Scientist: An arginine sits on a strand of this target, near a tryptophan and a helix carrying another arginine. The protein is pyridoxamine 5'-phosphate oxidase from Prauserella, possibly just one domain, and the binder is a nanobody, with both chains numbered sequentially.

Target: MSDADIRRIDELSTSAALRLLGTVSFGRVAFTLHALPAIRPATHVLDEGDVIIRSHSGSELNSAVGQIVAYEAGVISPEDHLGWSVSVTGKAELVSGSAAERCELLLRPWSGLRPGALIRIPPEFVSGYALRNGTP

Starting nanobody: QVQLVESGGGLVQVGGSLRLSCVVSGSDFRNSWVGWYRQAPGKRREMVADILPDEPPSYAGSVKGRFTISRDNAKKTSYLQMNNVKPEDTGVYYCRLFGARFYWGQGTQVTVSS

Modelled complex:
């Protein structure tokens, strides 16, 4: 098969998944908004194993606090569709105190927008997948 | 700007050994997924070996037991140790980085002579 390299999807260990997640700074969060599933872009950092995202002037993301949410980031090559995807699921919590000050310094500011809340997503469940070549 | 430069290719006798290097600049190498691929003339590029963060290496069946992939995070370098080489190992060897973006090196030629 042409470009018919046999492809496979391998599950990643939690450690590999979190390391890959740390190589990017942008993803999307899935949460419930007005009783419907919603997906919004967000920037992130990893802080002591937790995913920290920034809410912006779009206050919709603030409603995710207290919910079980999923945060996904990944990279799929348009050339050959190989790559990876990592999803972290956990209960979203506001970041407060000195942790908020630390994480403010870690996240890149958005020019021209008022920064919103910092939201922590502990990795209560991590799933990661590598889309890689398969060999018989 | 991320760049990958392969080196260490050349002529090697059947049964011999070579060590290929891939030096990476401008990236978060230590947390990246690194792979080695090869392409013989008239054939598709095929996977040889790869190594994910914090996982054991994976190998194509045709090279398992003969080749070893490794990485040195301080030098931002991946190595492919090729032992007991065979004529079918002839080709251009490329490294690839799977991080925030996908990058290929320019390739290094390995020619196995009888």
């Amino acid at each position: 098969m042409s470009d018919a390299d046999i492809r496979r999807i391998d599950e990643l260990s939690t450690s590999a998944a979190l390391r890959l997640l740390g190589t990017v700074s942008f993803g999307r969060v899935a949460f419930t908004l007005h009783a419907l599933p919603a997906i919004r872009p967000a920037t992130h950092v990893l802080d002591e194993g937790d995913v920290i995202i920034r809410s912006h002037s779009g206050s919709e993301l603030n409603s995710a606090v207290g919910q079980i949410v999923a945060y996904e980031a990944g990279v799929i090559s348009p050339e050959d569709h190989l790559g990876w995807s990592v999803s972290v699921t956990g209960k979203a919590e506001l970041v407060s105190g000195s942790a908020a000050e630390r994480c403010e310094l870690l996240l890149r500011p958005w020019s021209g927008l008022r920064p919103g809340a910092l939201i922590r997503i502990p990795p209560e469940f991590v799933s990661g997948y590598a889309l890689r070549n398969g060999t018989p | 700007q991320v760049q990958l430069v392969e080196s260490g290719g050349g002529l090697v006798q059947v049964g011999g050994s070579l060590r290929l290097s891939c030096v990476v600049s401008g990236s978060d190498f230590r947390n990246s997924w690194v792979g080695w691929y090869r392409q013989a003339p008239g054939k598709r590029r095929e996977m040889v070996a790869d190594i994910l963060p914090d996982e054991p290496p994976s190998y194509a069946g045709s090279v398992k037991g003969r080749f070893t992939i490794s990485r040195d995070n301080a030098k931002k370098t991946s190595y492919l140790q090729m032992n007991n080489v065979k004529p079918e190992d002839t080709g251009v060897y490329y490294c690839r980085l799977f991080g925030a973006r996908f990058y290929w090196g320019q390739g290094t030629q390995v020619t196995v002579s009888s």

How do they meet?

Colleague: The nanobody's CDR1 and CDR2 loops lie against the target's Arg19 and Arg132, while CDR3 covers the stretch from Val75 to Leu82. Every structure here is computed, and every verdict on binding comes from a prediction, not a measurement.

Scientist: What happens with Pro56 to Asn, Ser58 to Arg and Gly99 to Asp?

Colleague: The variant ranks better and becomes the parent sequence. In CDR2, Ser58 only grazed the target, whereas Arg58 lies along its Arg132 and Thr135 and hydrogen-bonds to its Asn133 backbone, despite nearby positive charges. Asn56 and Asp99 make little contact. No single mutation can take the credit.

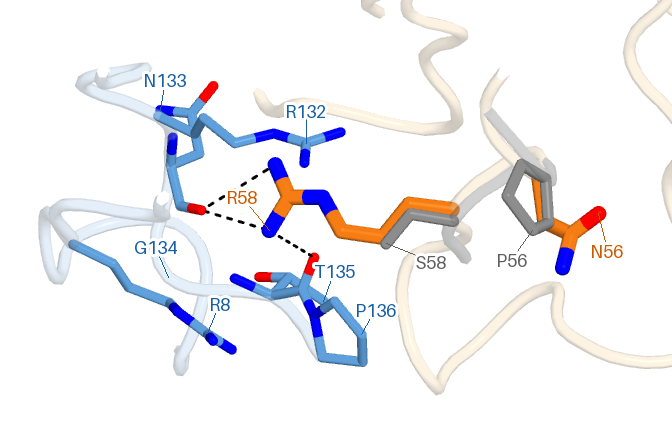
Ser58 to Arg and Pro56 to Asn near target Arg8 and Arg132, with old side chains gray, new ones orange and target residues blue. Only one of the repeated predictions is pictured each time, with dashes for its possible hydrogen bonds; the text follows the consensus of the predictions, so the two can differ.

Scientist: And Arg30 to Glu with Trp33 to Leu, in CDR1?

Colleague: A predicted gain, and both carry forward. Arg30 sat near the target's Arg19; Glu30 plausibly relieves that repulsion, and its backbone hydrogen-bonds there. Trp33 spanned target Gly83, Trp84, Ala130 and Arg132, while the smaller leucine keeps only Trp84. The binder's Asn56 also gains a backbone hydrogen bond to Arg132.

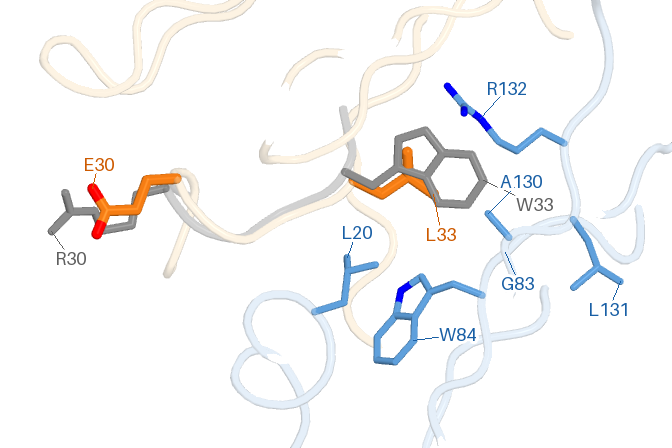
Trp33 to Leu and Arg30 to Glu, with target Leu20, Trp84 and Arg132.

Scientist: What about Leu33 to Gly with Asp54 to Gln?

Colleague: That ranks far worse. Glycine has no side chain to rest on target Trp84, and Gln54 trades a hydrogen bond with target Ser13 for one with Ser15. The nanobody shifts, losing the backbone bonds from its Glu30 and Asn56. Either mutation could be responsible.

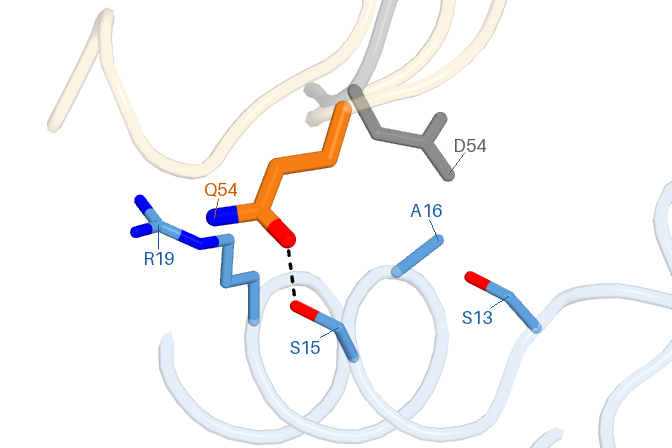
Asp54 to Gln beside target Ser13, Ser15 and Arg19.

Scientist: Asp28 to Asn and Arg58 to Asp?

Colleague: The ranking is essentially unchanged, so the parent sequence stays. Asn28 still touches target Thr23. Asp58 forms salt bridges with target Arg8 and Arg132, but Arg58's bridge to target Asp10 disappears, as do hydrogen bonds from the binder's Tyr59 and Lys64 to Thr135. These changes may cancel.

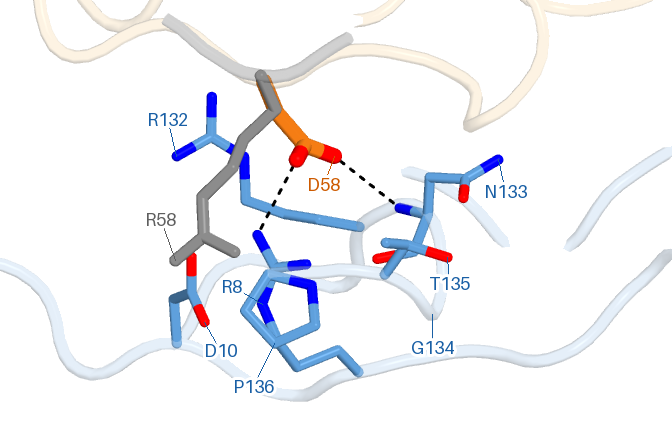
Arg58 to Asp among target Arg8, Asp10 and Arg132.

Scientist: How do Ser32 to Tyr, Ile51 to Val and Pro53 to Ser fare?

Colleague: They bring a large predicted loss, with no reliable placement of the nanobody. Pro53 rested on the target's Arg19 and Leu20, and the other two hardly made contact. Losing proline's rigid, nonpolar ring might matter, but the effects cannot be separated.

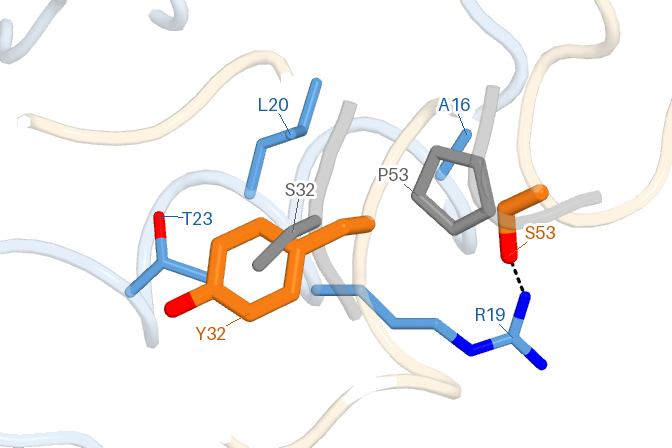
Pro53 to Ser and Ser32 to Tyr by target Arg19, Leu20 and Thr23.

Scientist: Take Asp28 to Met, Asn31 to Thr and Asp99 to Glu.

Colleague: The calculation strongly disfavors them, and the binding arrangement is again uncertain. In the parent sequence, Asp28 touches target Thr23, Asn31 hydrogen-bonds to target Arg19, and Asp99 is peripheral. A shorter, branched threonine might miss that bond, though this is only an inference.

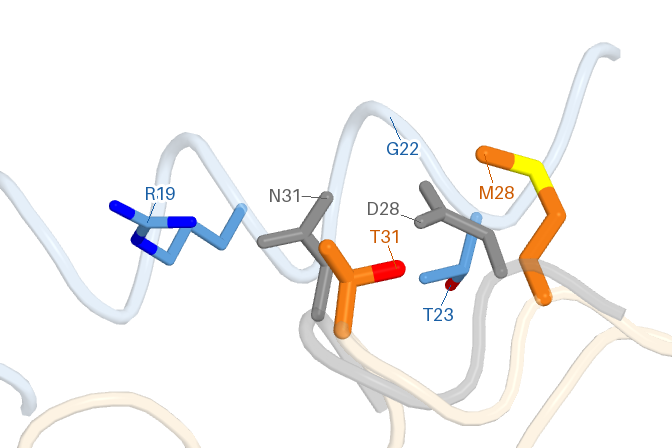
Asn31 to Thr and Asp28 to Met near target Arg19 and Thr23.

Scientist: What does Ile51 to Val do alone?

Colleague: It ranks far worse. Ile51 only brushes target Arg132, and valine makes no steady contact, so direct interactions explain little. Neighboring binder residues lose bonds, Asn56 to target Arg132 and Arg58 to target Asp10, suggesting that isoleucine supports CDR2's shape. This mutation could also account for the earlier triple's loss.

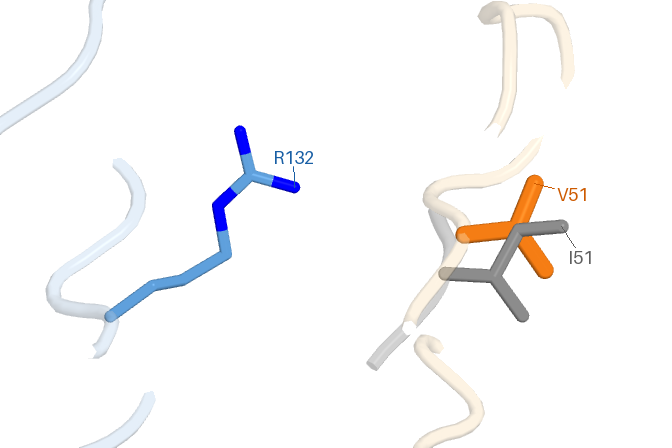
Ile51 to Val near target Arg132.

Scientist: And Asp28 to Phe?

Colleague: A predicted loss. Both side chains touch target Thr23, so the aromatic ring finds no new partner. The binder's Asp54 loses its hydrogen bond to target Ser13, but the contacts offer no clear cause.

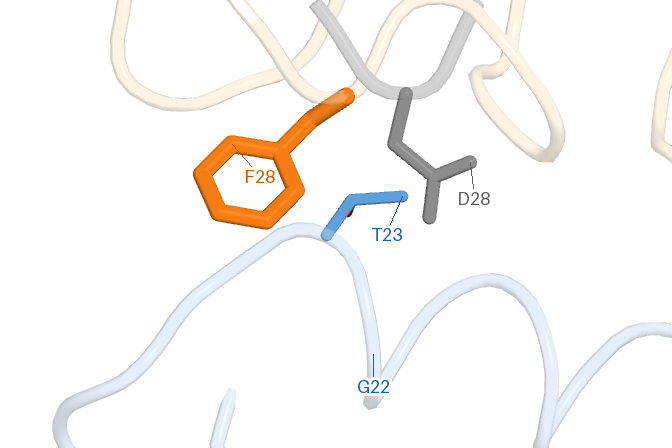
Asp28 to Phe beside target Gly22 and Thr23.

Scientist: How about Asp54 to Ser?

Colleague: This is heavily disfavored by the calculation. Serine hydrogen-bonds to target Ser15 and Arg19 instead of Ser13, and the binder's Asn56 loses its backbone bond to Arg132. Both serine and glutamine remove a negative charge near Arg19, which may be what this position needs.

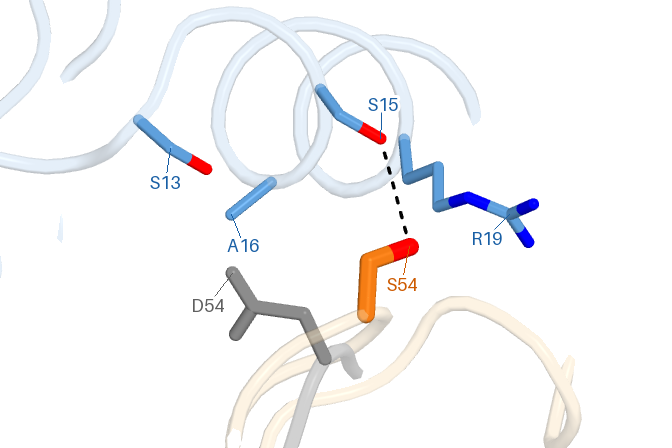
Asp54 to Ser with target Ser13, Ser15 and Arg19.

Scientist: Pro57 to Met, Arg96 to Tyr and Phe102 to Tyr?

Colleague: The variant ranks much worse and has no trustworthy docking geometry. Pro57 made little contact, but in CDR3, Arg96 bonded to target Ser77 and Asp80, and Phe102 covered target Val75 through Pro78. Tyrosine cannot replace a salt bridge, and at 102 it adds a hydroxyl near mostly nonpolar residues. The culprit remains unresolved.

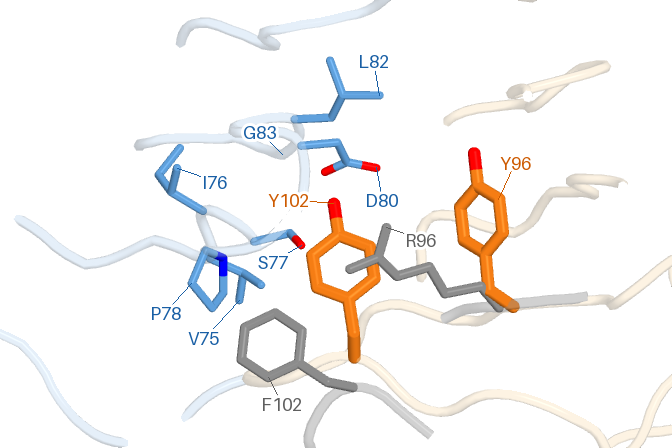
Phe102 to Tyr and Arg96 to Tyr, laid onto the parent sequence's pose, near target Val75, Ser77 and Asp80.

Scientist: What comes of Phe98 to Met with Asp99 to Gly?

Colleague: A large predicted loss. Phe98 lay against target Leu82 and Gly83, with its backbone bonded to Trp84. Methionine makes only glancing contact, Gly99 takes over the bond, and the nanobody shifts. A flexible chain may fill this spot less well than a flat ring.

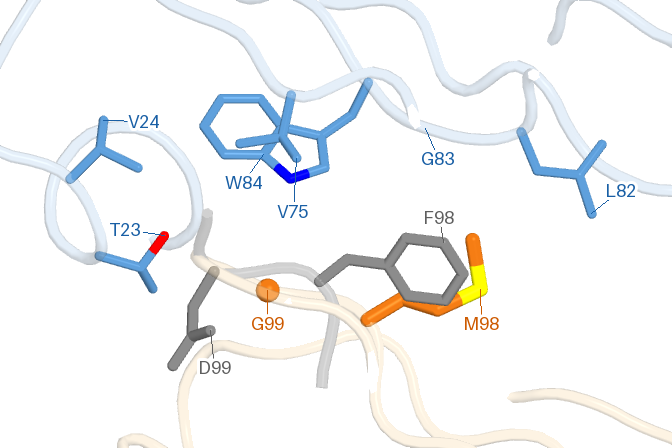
Phe98 to Met and Asp99 to Gly around target Leu82, Gly83 and Trp84.

Scientist: And Asp50 to Leu, Ile51 to Leu and Asn56 to Arg?

Colleague: These rank far worse, leaving the nanobody's position uncertain. Asp50 formed a salt bridge with target Arg132, which Asn56's backbone also engaged and Ile51 skimmed. Removing a negative charge and adding a positive one probably suits that arginine poorly, although position 51 is sensitive too.

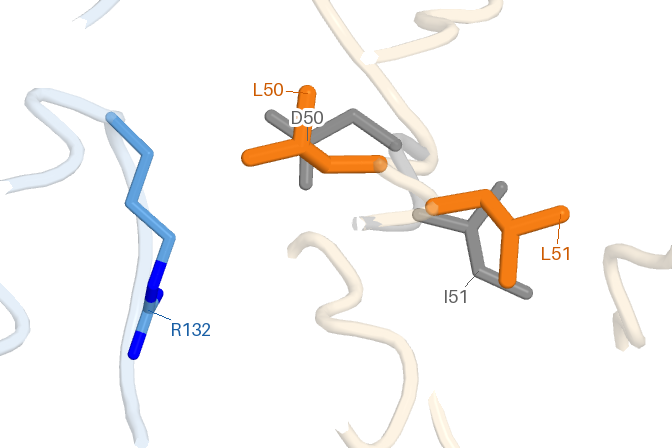
Asp50 to Leu and Ile51 to Leu beside target Arg132.

Scientist: What about returning Arg58 to Ser?

Colleague: The calculation favors it, making this the parent sequence. Serine gives up the salt bridge to target Asp10, but hydrogen-bonds to target Arg8 and the Asn133 backbone, while the binder's Asn56 adds a bond to Arg132. A small neutral residue may fit better between the two arginines, though aspartate's level result alongside Asn28 cautions against a simple charge rule. The first variant's gain may thus have come from its other mutations.

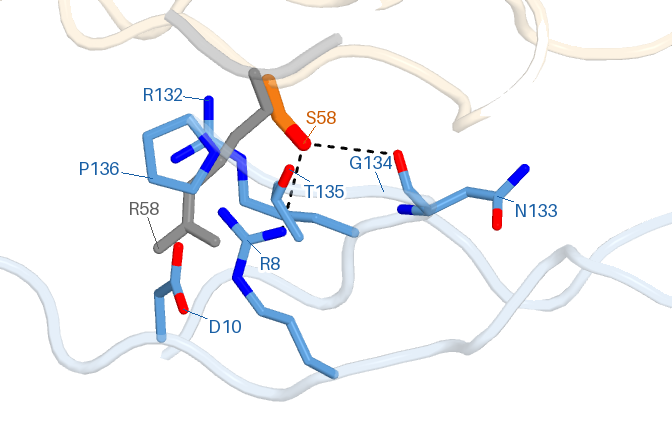
Arg58 to Ser among target Arg8, Arg132 and Asn133.

Scientist: Then Ser58 to Asn with Phe98 to Val?

Colleague: That pair ranks worse. Asn58 keeps the bond to target Arg8 and swaps the backbone of Asn133 for that of Thr135. Val98 retains its backbone bond to target Trp84 but loses the ring's contacts with Val75, Leu82 and Gly83.

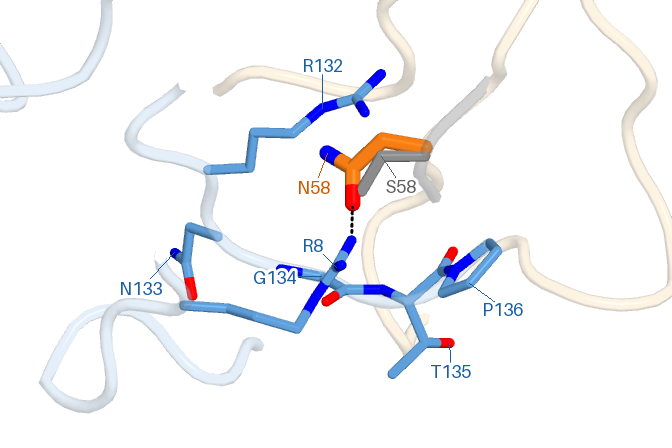
Ser58 to Asn near target Arg8, Asn133 and Thr135.

Scientist: And Phe98 to Val by itself?

Colleague: Also a predicted loss, so Asn58 is not needed to explain the previous result. The same ring contacts vanish, and the binder's Leu33 loses touch with target Gly83 and Trp84. Valine appears too small to fill this patch.

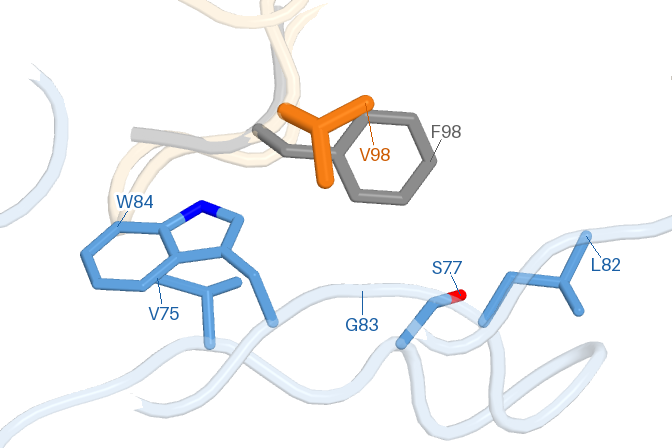
Phe98 to Val facing target Val75, Leu82 and Trp84.

Scientist: Which design comes out best overall?

Colleague: The one carrying Arg30 to Glu, Trp33 to Leu, Pro56 to Asn and Gly99 to Asp, with its original Ser58 restored. It ranks far better than the start, and its predicted interface is confident.

Final nanobody: QVQLVESGGGLVQVGGSLRLSCVVSGSDFENSLVGWYRQAPGKRREMVADILPDENPSYAGSVKGRFTISRDNAKKTSYLQMNNVKPEDTGVYYCRLFDARFYWGQGTQVTVSS

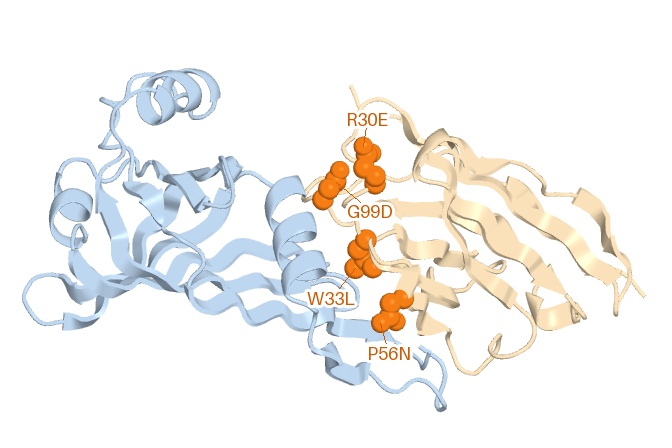
The final complex, with the target pale blue, the binder pale orange and side chains that differ from the start as orange spheres.

Scientist: So what does this target want from a binder?

Colleague: The predictions favor acidic and neutral polar partners for its arginines: binder Asp50, Asn56 and Ser58 around Arg132, and Glu30, Asn31 and Asp54 near Arg19. Its patch around Val75, Leu82 and Trp84 suits nonpolar side chains, with phenylalanine at binder position 98 and leucine at 33. Ile51 is worth keeping despite scant contact.

Single mutations support Ile51, Asp54, Ser58 and Phe98 most directly. The other choices, including keeping Pro53, Arg96 and Phe102, rest on modelled contacts and combined mutations. The predictions argue against positive charge beside the target's arginines, phenylalanine at 28, serine at 54, and shrinking the side chains at 51 or 98.